Nanobody recognition of the molybdopterin synthase sulfur carrier subunit around K57

K57 is the most distinctive residue of this site: a charged lysine in a loop of the target, with mostly greasy surface close by. The target is the molybdopterin synthase sulfur carrier subunit from Acidobacteriota, a small protein that carries sulfur for molybdenum cofactor synthesis. Around K57 lie a helix bearing S40, L43, E44, L47 and G48, a second helical stretch from P51 to T55, and a strand from L58 to V60.

The binder is a nanobody. In the starting model, F32 in CDR1 packs on target E44 and L47, Q33 hydrogen-bonds to S54, Y59 in CDR2 covers P51, K52 and T55, and CDR3 supplies most of the rest. Each mutant below is built from the incumbent, the best design so far, and replaces it only if predicted to bind better. The structures and the effects on binding are all a prediction model's reasonable guesses; none has been measured. Residues are numbered sequentially along each chain, not by an antibody scheme.

Target sequence: MPASTAKENIEIDLLFFGATADISGVRRVKRRVSPEIKVSKMLEQVLGEYPKLSTLKLLVSLNREYSTGHEIIHDNDELAIFTAVSGG

Starting binder sequence: QVQLVESGGGLVQAGGSLRLSCAASGRTDSIFQMGWFRQAPGKERDIVAAIRWKNGITYYADSVKGRFTISRDNAKNTVYLQMNSLKPEDTAVYYCNARLSPIGGVEGYESWGQGTQVTVSS

The two are predicted to dock like this:
């Protein structure tokens, strides 16, 4: 198999905090995902896995930097999913 | 921006049915998810059901599972909520919601309709 012509899946850490951890039931989990996936696309997959997250306004960081969703995720990246906490 | 217009609310007896409609206009090509929320007097606005625009994946609140069905019509840019076996506890203003991104905190993240009253009498 010529490895030089195919891109392999990458492995990332998903982190959940506060209400998002309550819904997902985990605080940290590794996921294998398609190479060159965008943050917004990864979050779409997370919402498919944990549909109750749709009840929240989600914020996301990629490697501790707030994300608008346009960034490409790379191998060993850390994606944190959380909310703006509070009553208002 | 996306504009949303709801219709189909009204007064119905317990056990009855209603079908809500929400027509979207404007930047509809950007819609990520549409859904329905409801707000009863003195309560917070809560999600009822949602549908992912591209692949049709749905979410339902536990209180409505098996009784309510969300669906969409791509040609009309319209989402529907079929509400069966209605209970007095379903009485609320129902709001259509469109989200343009899975990520909050960005400009234009979501739009809301004006709301339509559903009243279920015992």
């Amino acid at each position: 198999m010529p490895a030089s012509t195919a891109k392999e899946n990458i492995e990332i850490d998903l982190l959940f905090f506060g209400a998002t951890a309550d819904i997902s039931g985990v605080r940290r989990v590794k996921r294998r995902v398609s190479p060159e996936i965008k943050v917004s696309k990864m979050l779409e997959q997370v919402l498919g896995e944990y549909p109750k997250l749709s009840t929240l306004k989600l914020l996301v960081s990629l490697n501790r930097e707030y994300s608008t969703g346009h960034e490409i995720i790379h191998d060993n990246d850390e994606l944190a999913i959380f909310t703006a906490v509070s009553g208002g | 921006q996306v504009q949303l217009v709801e219709s189909g609310g009204g007064l119905v007896q317990a056990g009855g049915s209603l079908r809500l409609s929400c027509a979207a206009s404007g930047r509809t090509d950007s819609i990520f998810q549409m859904g329905w929320f409801r707000q009863a007097p003195g309560k917070e606005r809560d999600i009822v059901a949602a549908i992912r625009w591209k692949n049709g994946i749905t979410y339902y609140a536990d209180s409505v599972k098996g009784r309510f069905t969300i669906s969409r019509d791509n040609a009309k840019n319209t989402v529907y909520l079929q509400m069966n076996s209605l209970k007095p506890e379903d009485t609320a203003v129902y709001y259509c919601n469109a989200r343009l991104s899975p990520i909050g905190g960005v400009e234009g993240y979501e739009s809301w309709g004006q709301g339509t009253q559903v009243t279920v009498s015992s």

1. The first mutation is R52→L, in CDR2 of the binder. In the starting design, R52 makes only glancing contact with target E44, L47 and G48. It seems that R52→L, when placed in the incumbent, is favorable to binding, by prediction, and the mutant becomes the new incumbent. L52 now packs on L47, and the neighboring binder residue I57 gains packing on G48. A likely reason is that an uncharged, greasy side chain suits L47 better than arginine does.

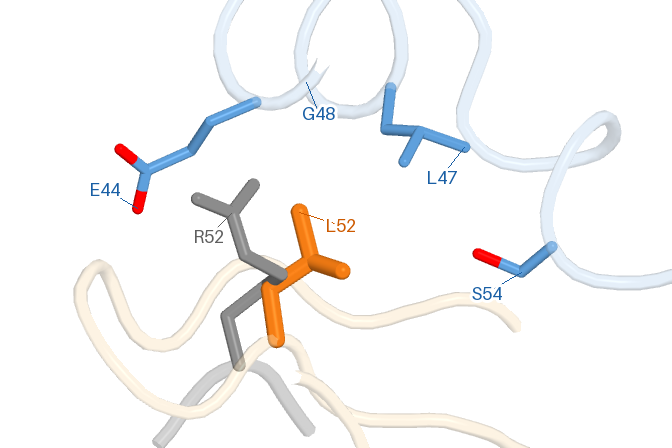
Close-up of R52→L near target residues E44, L47, G48 and S54, with the old side chain in gray, the new one in orange and the target's residues in blue. In every panel, a dashed line is a polar contact in that particular model; the text goes by what most predictions agree on, which may be fewer bonds.

2. The next mutation is Y109→H, in CDR3. Y109 of the incumbent packs on target K57. Against the target, the Y109→H mutant is predicted to perform far worse than the incumbent, which is retained. The model does not settle on a reliable placement for this mutant, so no new contacts can be read from it. Histidine keeps an aromatic ring, but a smaller one, and it probably covers the lysine less well.

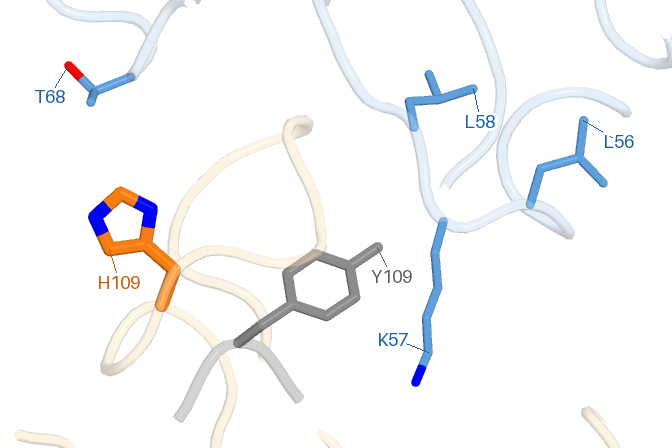
Close-up of Y109→H near target residues L56, K57, L58 and T68.

3. P102→V changes another CDR3 residue. P102 of the incumbent packs on target S40 and L43, at the helix. The predicted call on P102→V is that it reduces binding, and the incumbent stands. V102 still packs on S40 and L43 and adds L47, so the contacts alone do not explain the loss. Proline is more rigid than valine, and that stiffness may help hold the loop in place.

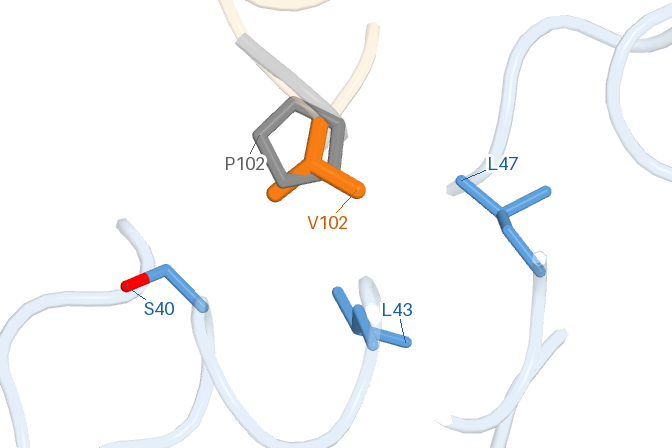
Close-up of P102→V near target residues S40, L43 and L47.

4. R99→H lies at the start of CDR3. The side chain of R99 hydrogen-bonds to the target's backbone at S54 and L56. If we introduce R99→H, what we expect to see is much looser binding, and the incumbent is unchanged. The prediction gives no trustworthy pose for H99, so its contacts remain unknown. Histidine is shorter than arginine and probably cannot replace both hydrogen bonds.

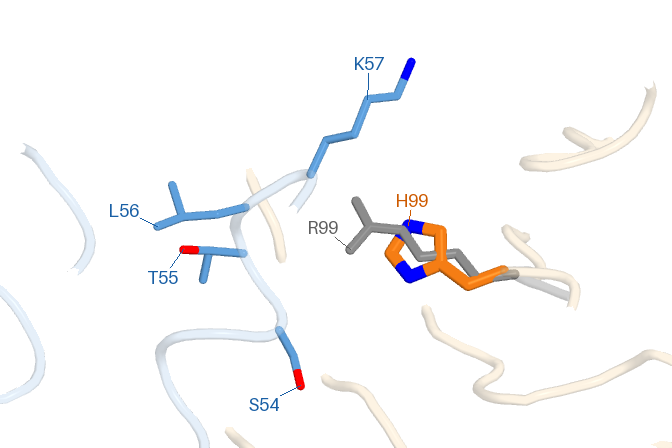
Close-up of R99→H, laid onto the earlier design's pose, near target residues S54, T55, L56 and K57.

5. Y109→I returns to the residue that packs on target K57. It seems that Y109→I, when placed in the incumbent, is strongly unfavorable to binding, by prediction, and the incumbent is kept. Again the model offers no dependable pose from which to read contacts. Isoleucine is greasy but has no aromatic ring, and an aromatic ring is a good partner for a lysine side chain; its absence is a plausible cause.

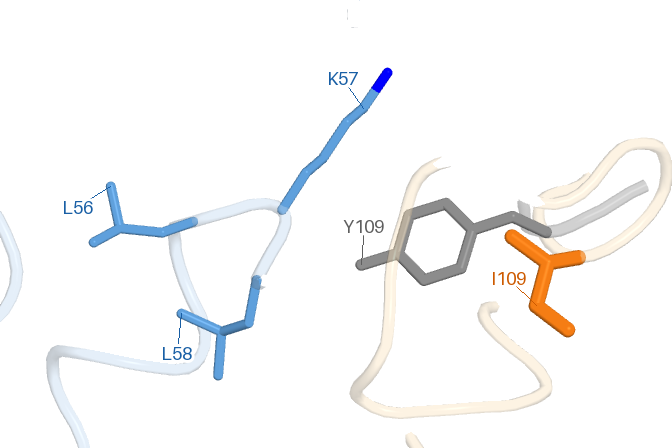
Close-up of Y109→I near target residues L56, K57 and L58.

6. G105→A sits near the middle of CDR3. G105 of the incumbent has no lasting contact with the target. Against the target, the G105→A mutant is predicted to perform better than the incumbent, and it takes over that role. A105 itself only grazes L58 and L59, while V106 beside it now packs on target T68. The direct contact is slight, so the reason is uncertain; alanine is less flexible than glycine and may steady the loop.

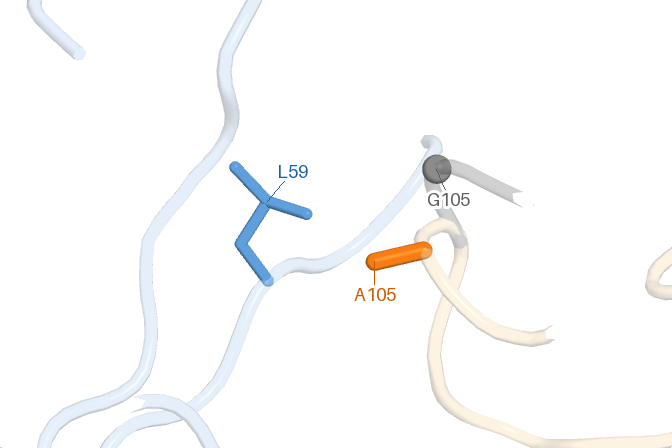
Close-up of G105→A near target residue L59.

7. I57→H is in CDR2. I57 of the incumbent packs on target G48. The predicted call on I57→H is that it reduces binding, so the incumbent holds. H57 still packs on G48 and gains a hydrogen bond to that residue's backbone. The added bond evidently does not compensate in the model, perhaps because a polar ring is less at home here than a greasy side chain.

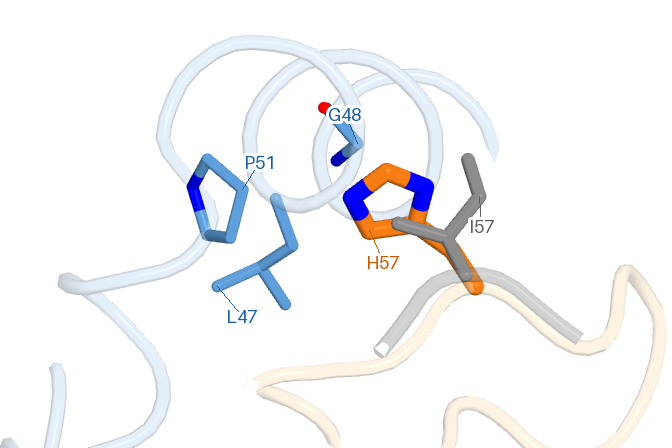
Close-up of I57→H near target residues L47, G48 and P51.

8. G104→A changes the CDR3 residue next to A105. The backbone of G104 hydrogen-bonds with the backbone of target L58. If we introduce G104→A, what we expect to see is tighter binding, and this mutant becomes the incumbent. A104 keeps the backbone bond with L58 and also packs on K57. The small methyl group probably adds contact without disturbing what was already there.

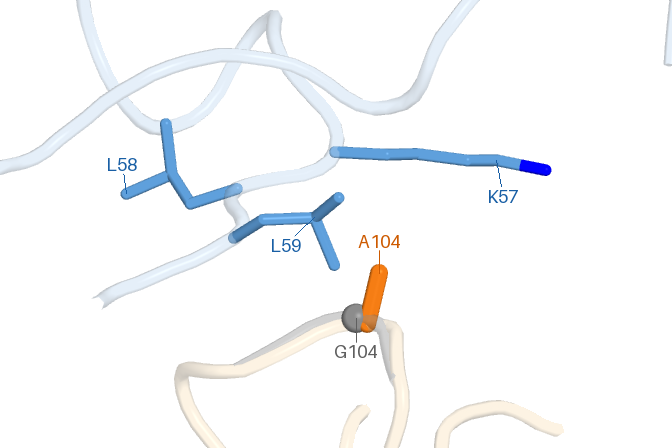
Close-up of G104→A near target residues K57, L58 and L59.

9. I57→V revisits CDR2. In the current incumbent, I57 packs on both G48 and P51 of the target. It seems that I57→V, when placed in the incumbent, is inconsequential for binding, by prediction, and the incumbent stays as it is. V57 packs on the same two residues. Valine is only slightly smaller than isoleucine and equally greasy, which fits the lack of change.

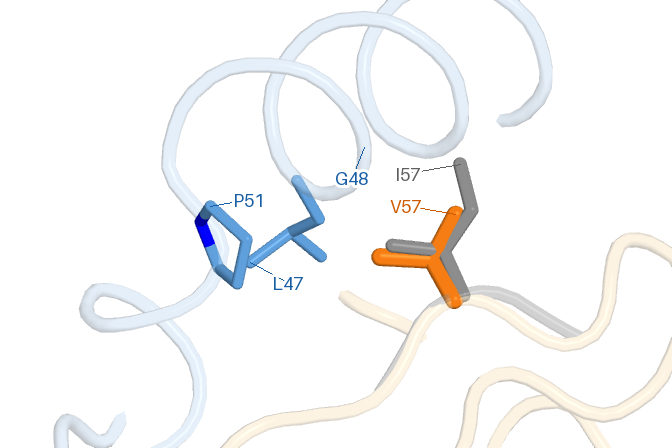
Close-up of I57→V near target residues L47, G48 and P51.

10. P102→I tests the helix-facing proline of CDR3 once more. P102 packs on target S40 and L43. Against the target, the P102→I mutant is predicted to perform far worse than the incumbent, which remains in place. I102 packs on L43, E44 and L47 but leaves S40. Elsewhere Q33 gains packing on S54, while Y59 loses P51 and Y109 loses K57. The bulkier side chain may push the binder out of its earlier fit.

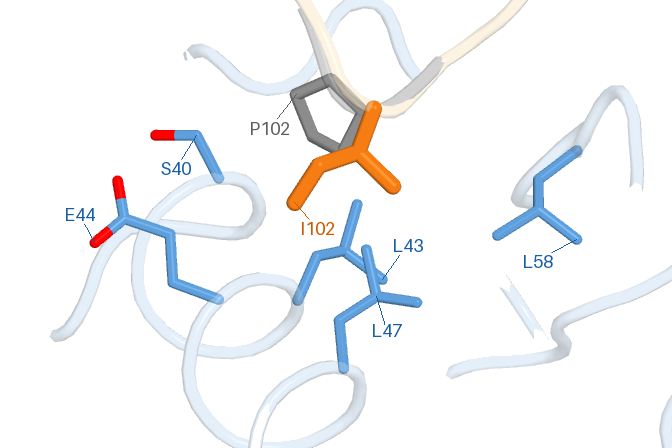
Close-up of P102→I near target residues S40, L43, E44, L47 and L58.

11. P102→L places a different greasy side chain at the same position, where proline touches S40 and L43. The predicted call on P102→L is that it greatly reduces binding, and the incumbent is not replaced. L102 reaches L43, E44 and L47 but no longer S40, and F32 of the binder loses its packing on L47. The larger leucine seems to compete with F32 for the same patch of helix.

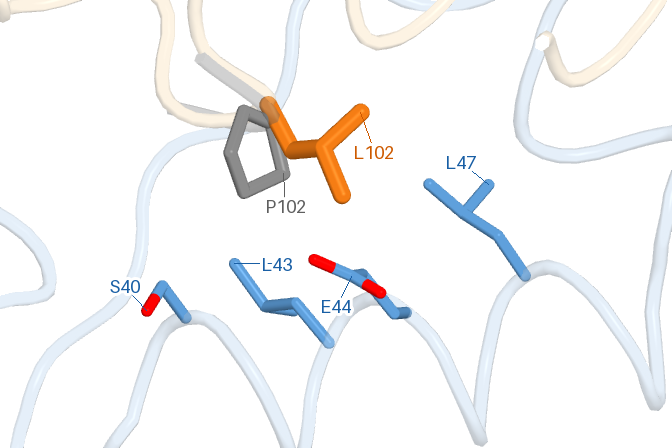
Close-up of P102→L near target residues S40, L43, E44 and L47.

12. Y109→T is a further change to the tyrosine that packs on K57. If we introduce Y109→T, what we expect to see is much looser binding, with the incumbent carried on. T109 makes no lasting contact with the target, and P102 loses its packing on S40. Threonine is small and lacks a ring, so it probably leaves the lysine uncovered.

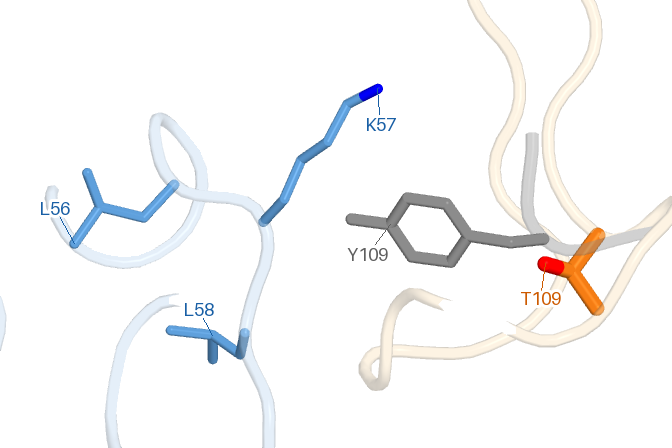
Close-up of Y109→T near target residues L56, K57 and L58.

13. Y59→G removes a whole side chain from CDR2. Y59 packs on target P51, K52 and T55. It seems that Y59→G, when placed in the incumbent, is strongly unfavorable to binding, by prediction, and the incumbent persists. G59 merely skims P51, S54 and T55, and Q33 now hydrogen-bonds to the backbone of S54 in place of its earlier bond to that residue. The likely cause is the lost bulk of the tyrosine.

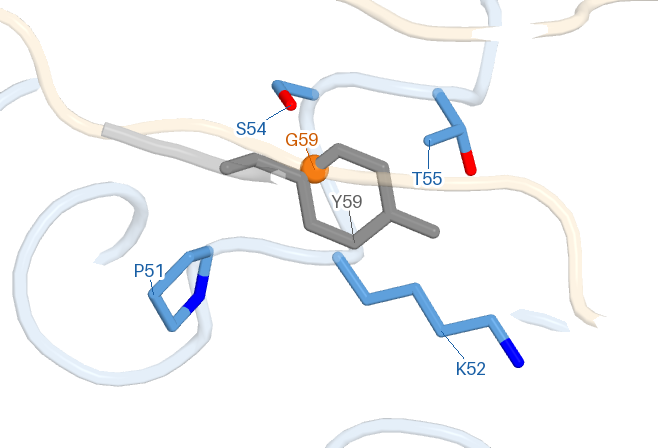
Close-up of Y59→G near target residues P51, K52, S54 and T55.

14. Q33→G does the same in CDR1. Q33 hydrogen-bonds to target S54. Against the target, the Q33→G mutant is predicted to perform far worse than the incumbent, which is kept. G33 has no lasting contact with the target. Glycine has no side chain with which to make the hydrogen bond, and that loss is the simplest explanation.

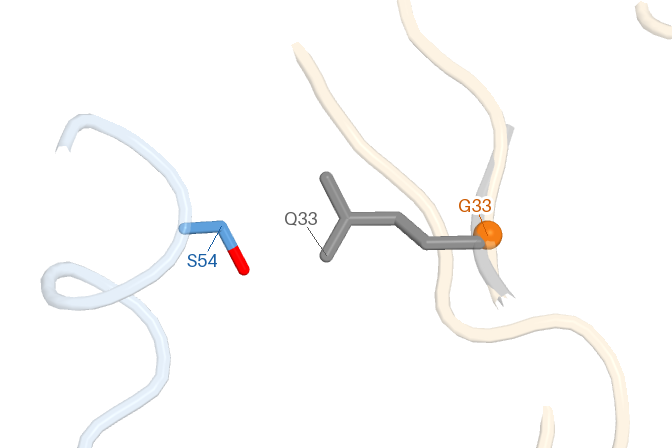
Close-up of Q33→G near target residue S54.

15. A104→F enlarges a CDR3 residue of the incumbent. A104 packs on target K57 and shares a backbone hydrogen bond with L58. The predicted call on A104→F is that it reduces binding, and the incumbent keeps alanine. F104 retains both interactions and adds packing on L59 and A84, but V106 loses T68. The large ring may gain its contacts by shifting the rest of the loop.

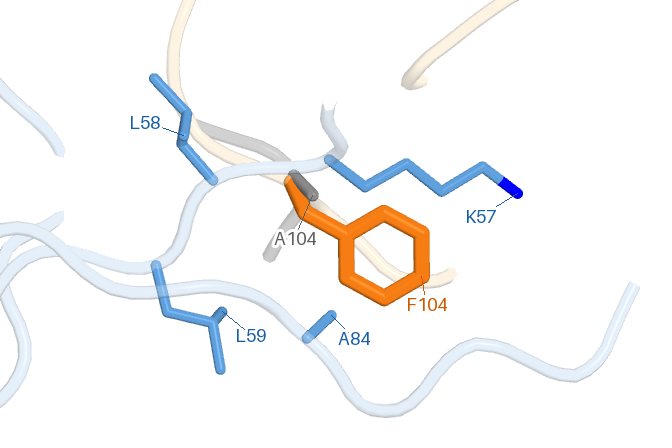
Close-up of A104→F near target residues K57, L58, L59 and A84.

16. P102→Y puts a large aromatic residue where proline packs on S40 and L43. If we introduce P102→Y, what we expect to see is much looser binding, and the incumbent survives. Y102 touches S40, L43, E44 and L47, and I103 gains S67, yet F32 loses E44 and Y59 loses P51. Once more, the added bulk appears to cost the binder contacts elsewhere.

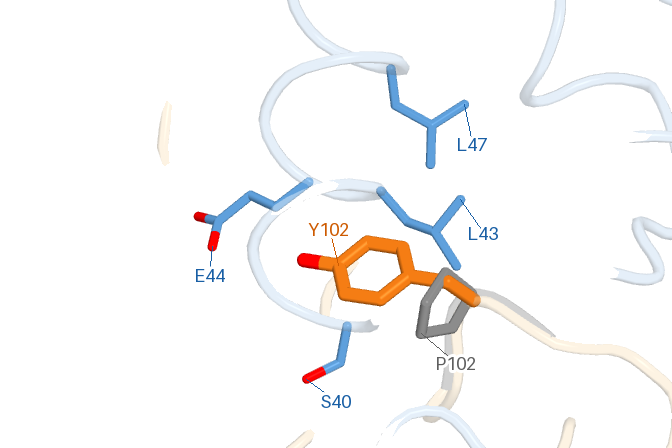
Close-up of P102→Y near target residues S40, L43, E44 and L47.

The overall best design is therefore the mutant from the eighth trial, carrying R52→L, G105→A and G104→A. It is predicted to bind far better than the starting design, and its modelled interface is confident.

Final binder sequence: QVQLVESGGGLVQAGGSLRLSCAASGRTDSIFQMGWFRQAPGKERDIVAAILWKNGITYYADSVKGRFTISRDNAKNTVYLQMNSLKPEDTAVYYCNARLSPIAAVEGYESWGQGTQVTVSS

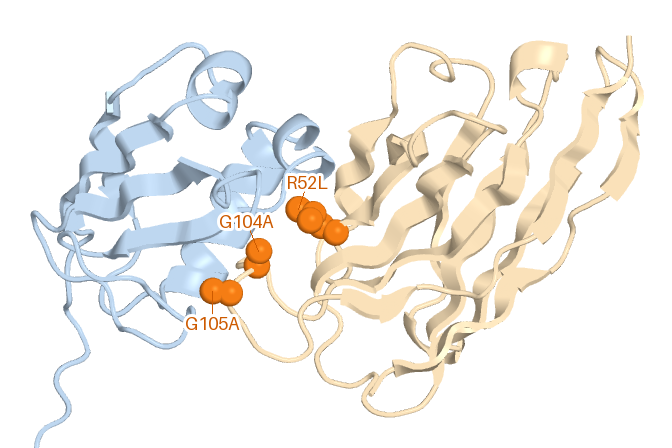
The whole final complex, with the target in pale blue, the binder in pale orange and the side chains that differ from the start shown as orange spheres.

What this target wants from a binder, as far as the predictions show, is a few well-anchored contacts around a greasy core. At K57 they favor a tyrosine, Y109; a smaller ring, a greasy chain and a small polar one all fare far worse. Near S54, they favor side chains that can hydrogen-bond, Q33 to the residue itself and R99 to the backbone there and at L56. Y59 should keep its bulk over P51, K52 and T55.

Along the helix, a greasy residue is favored at 52, facing L47, and at 57, facing G48 and P51, where isoleucine and valine are equivalent but histidine is worse. Position 102 favors proline: every replacement loses, and the larger ones lose most, even when they touch more of the target. At 104, beside K57 and L58, alanine is favored over both glycine and phenylalanine. Alanine also helps at 105, though the contacts do not clearly say why.

F32, I47, I103, V106 and E110, which forms a salt bridge with K57 in the final model, also line the interface, but none was varied, so their importance is untested. The main thing to avoid is judging a mutation by its new contacts alone, since several here gain contacts and are still predicted to bind less well.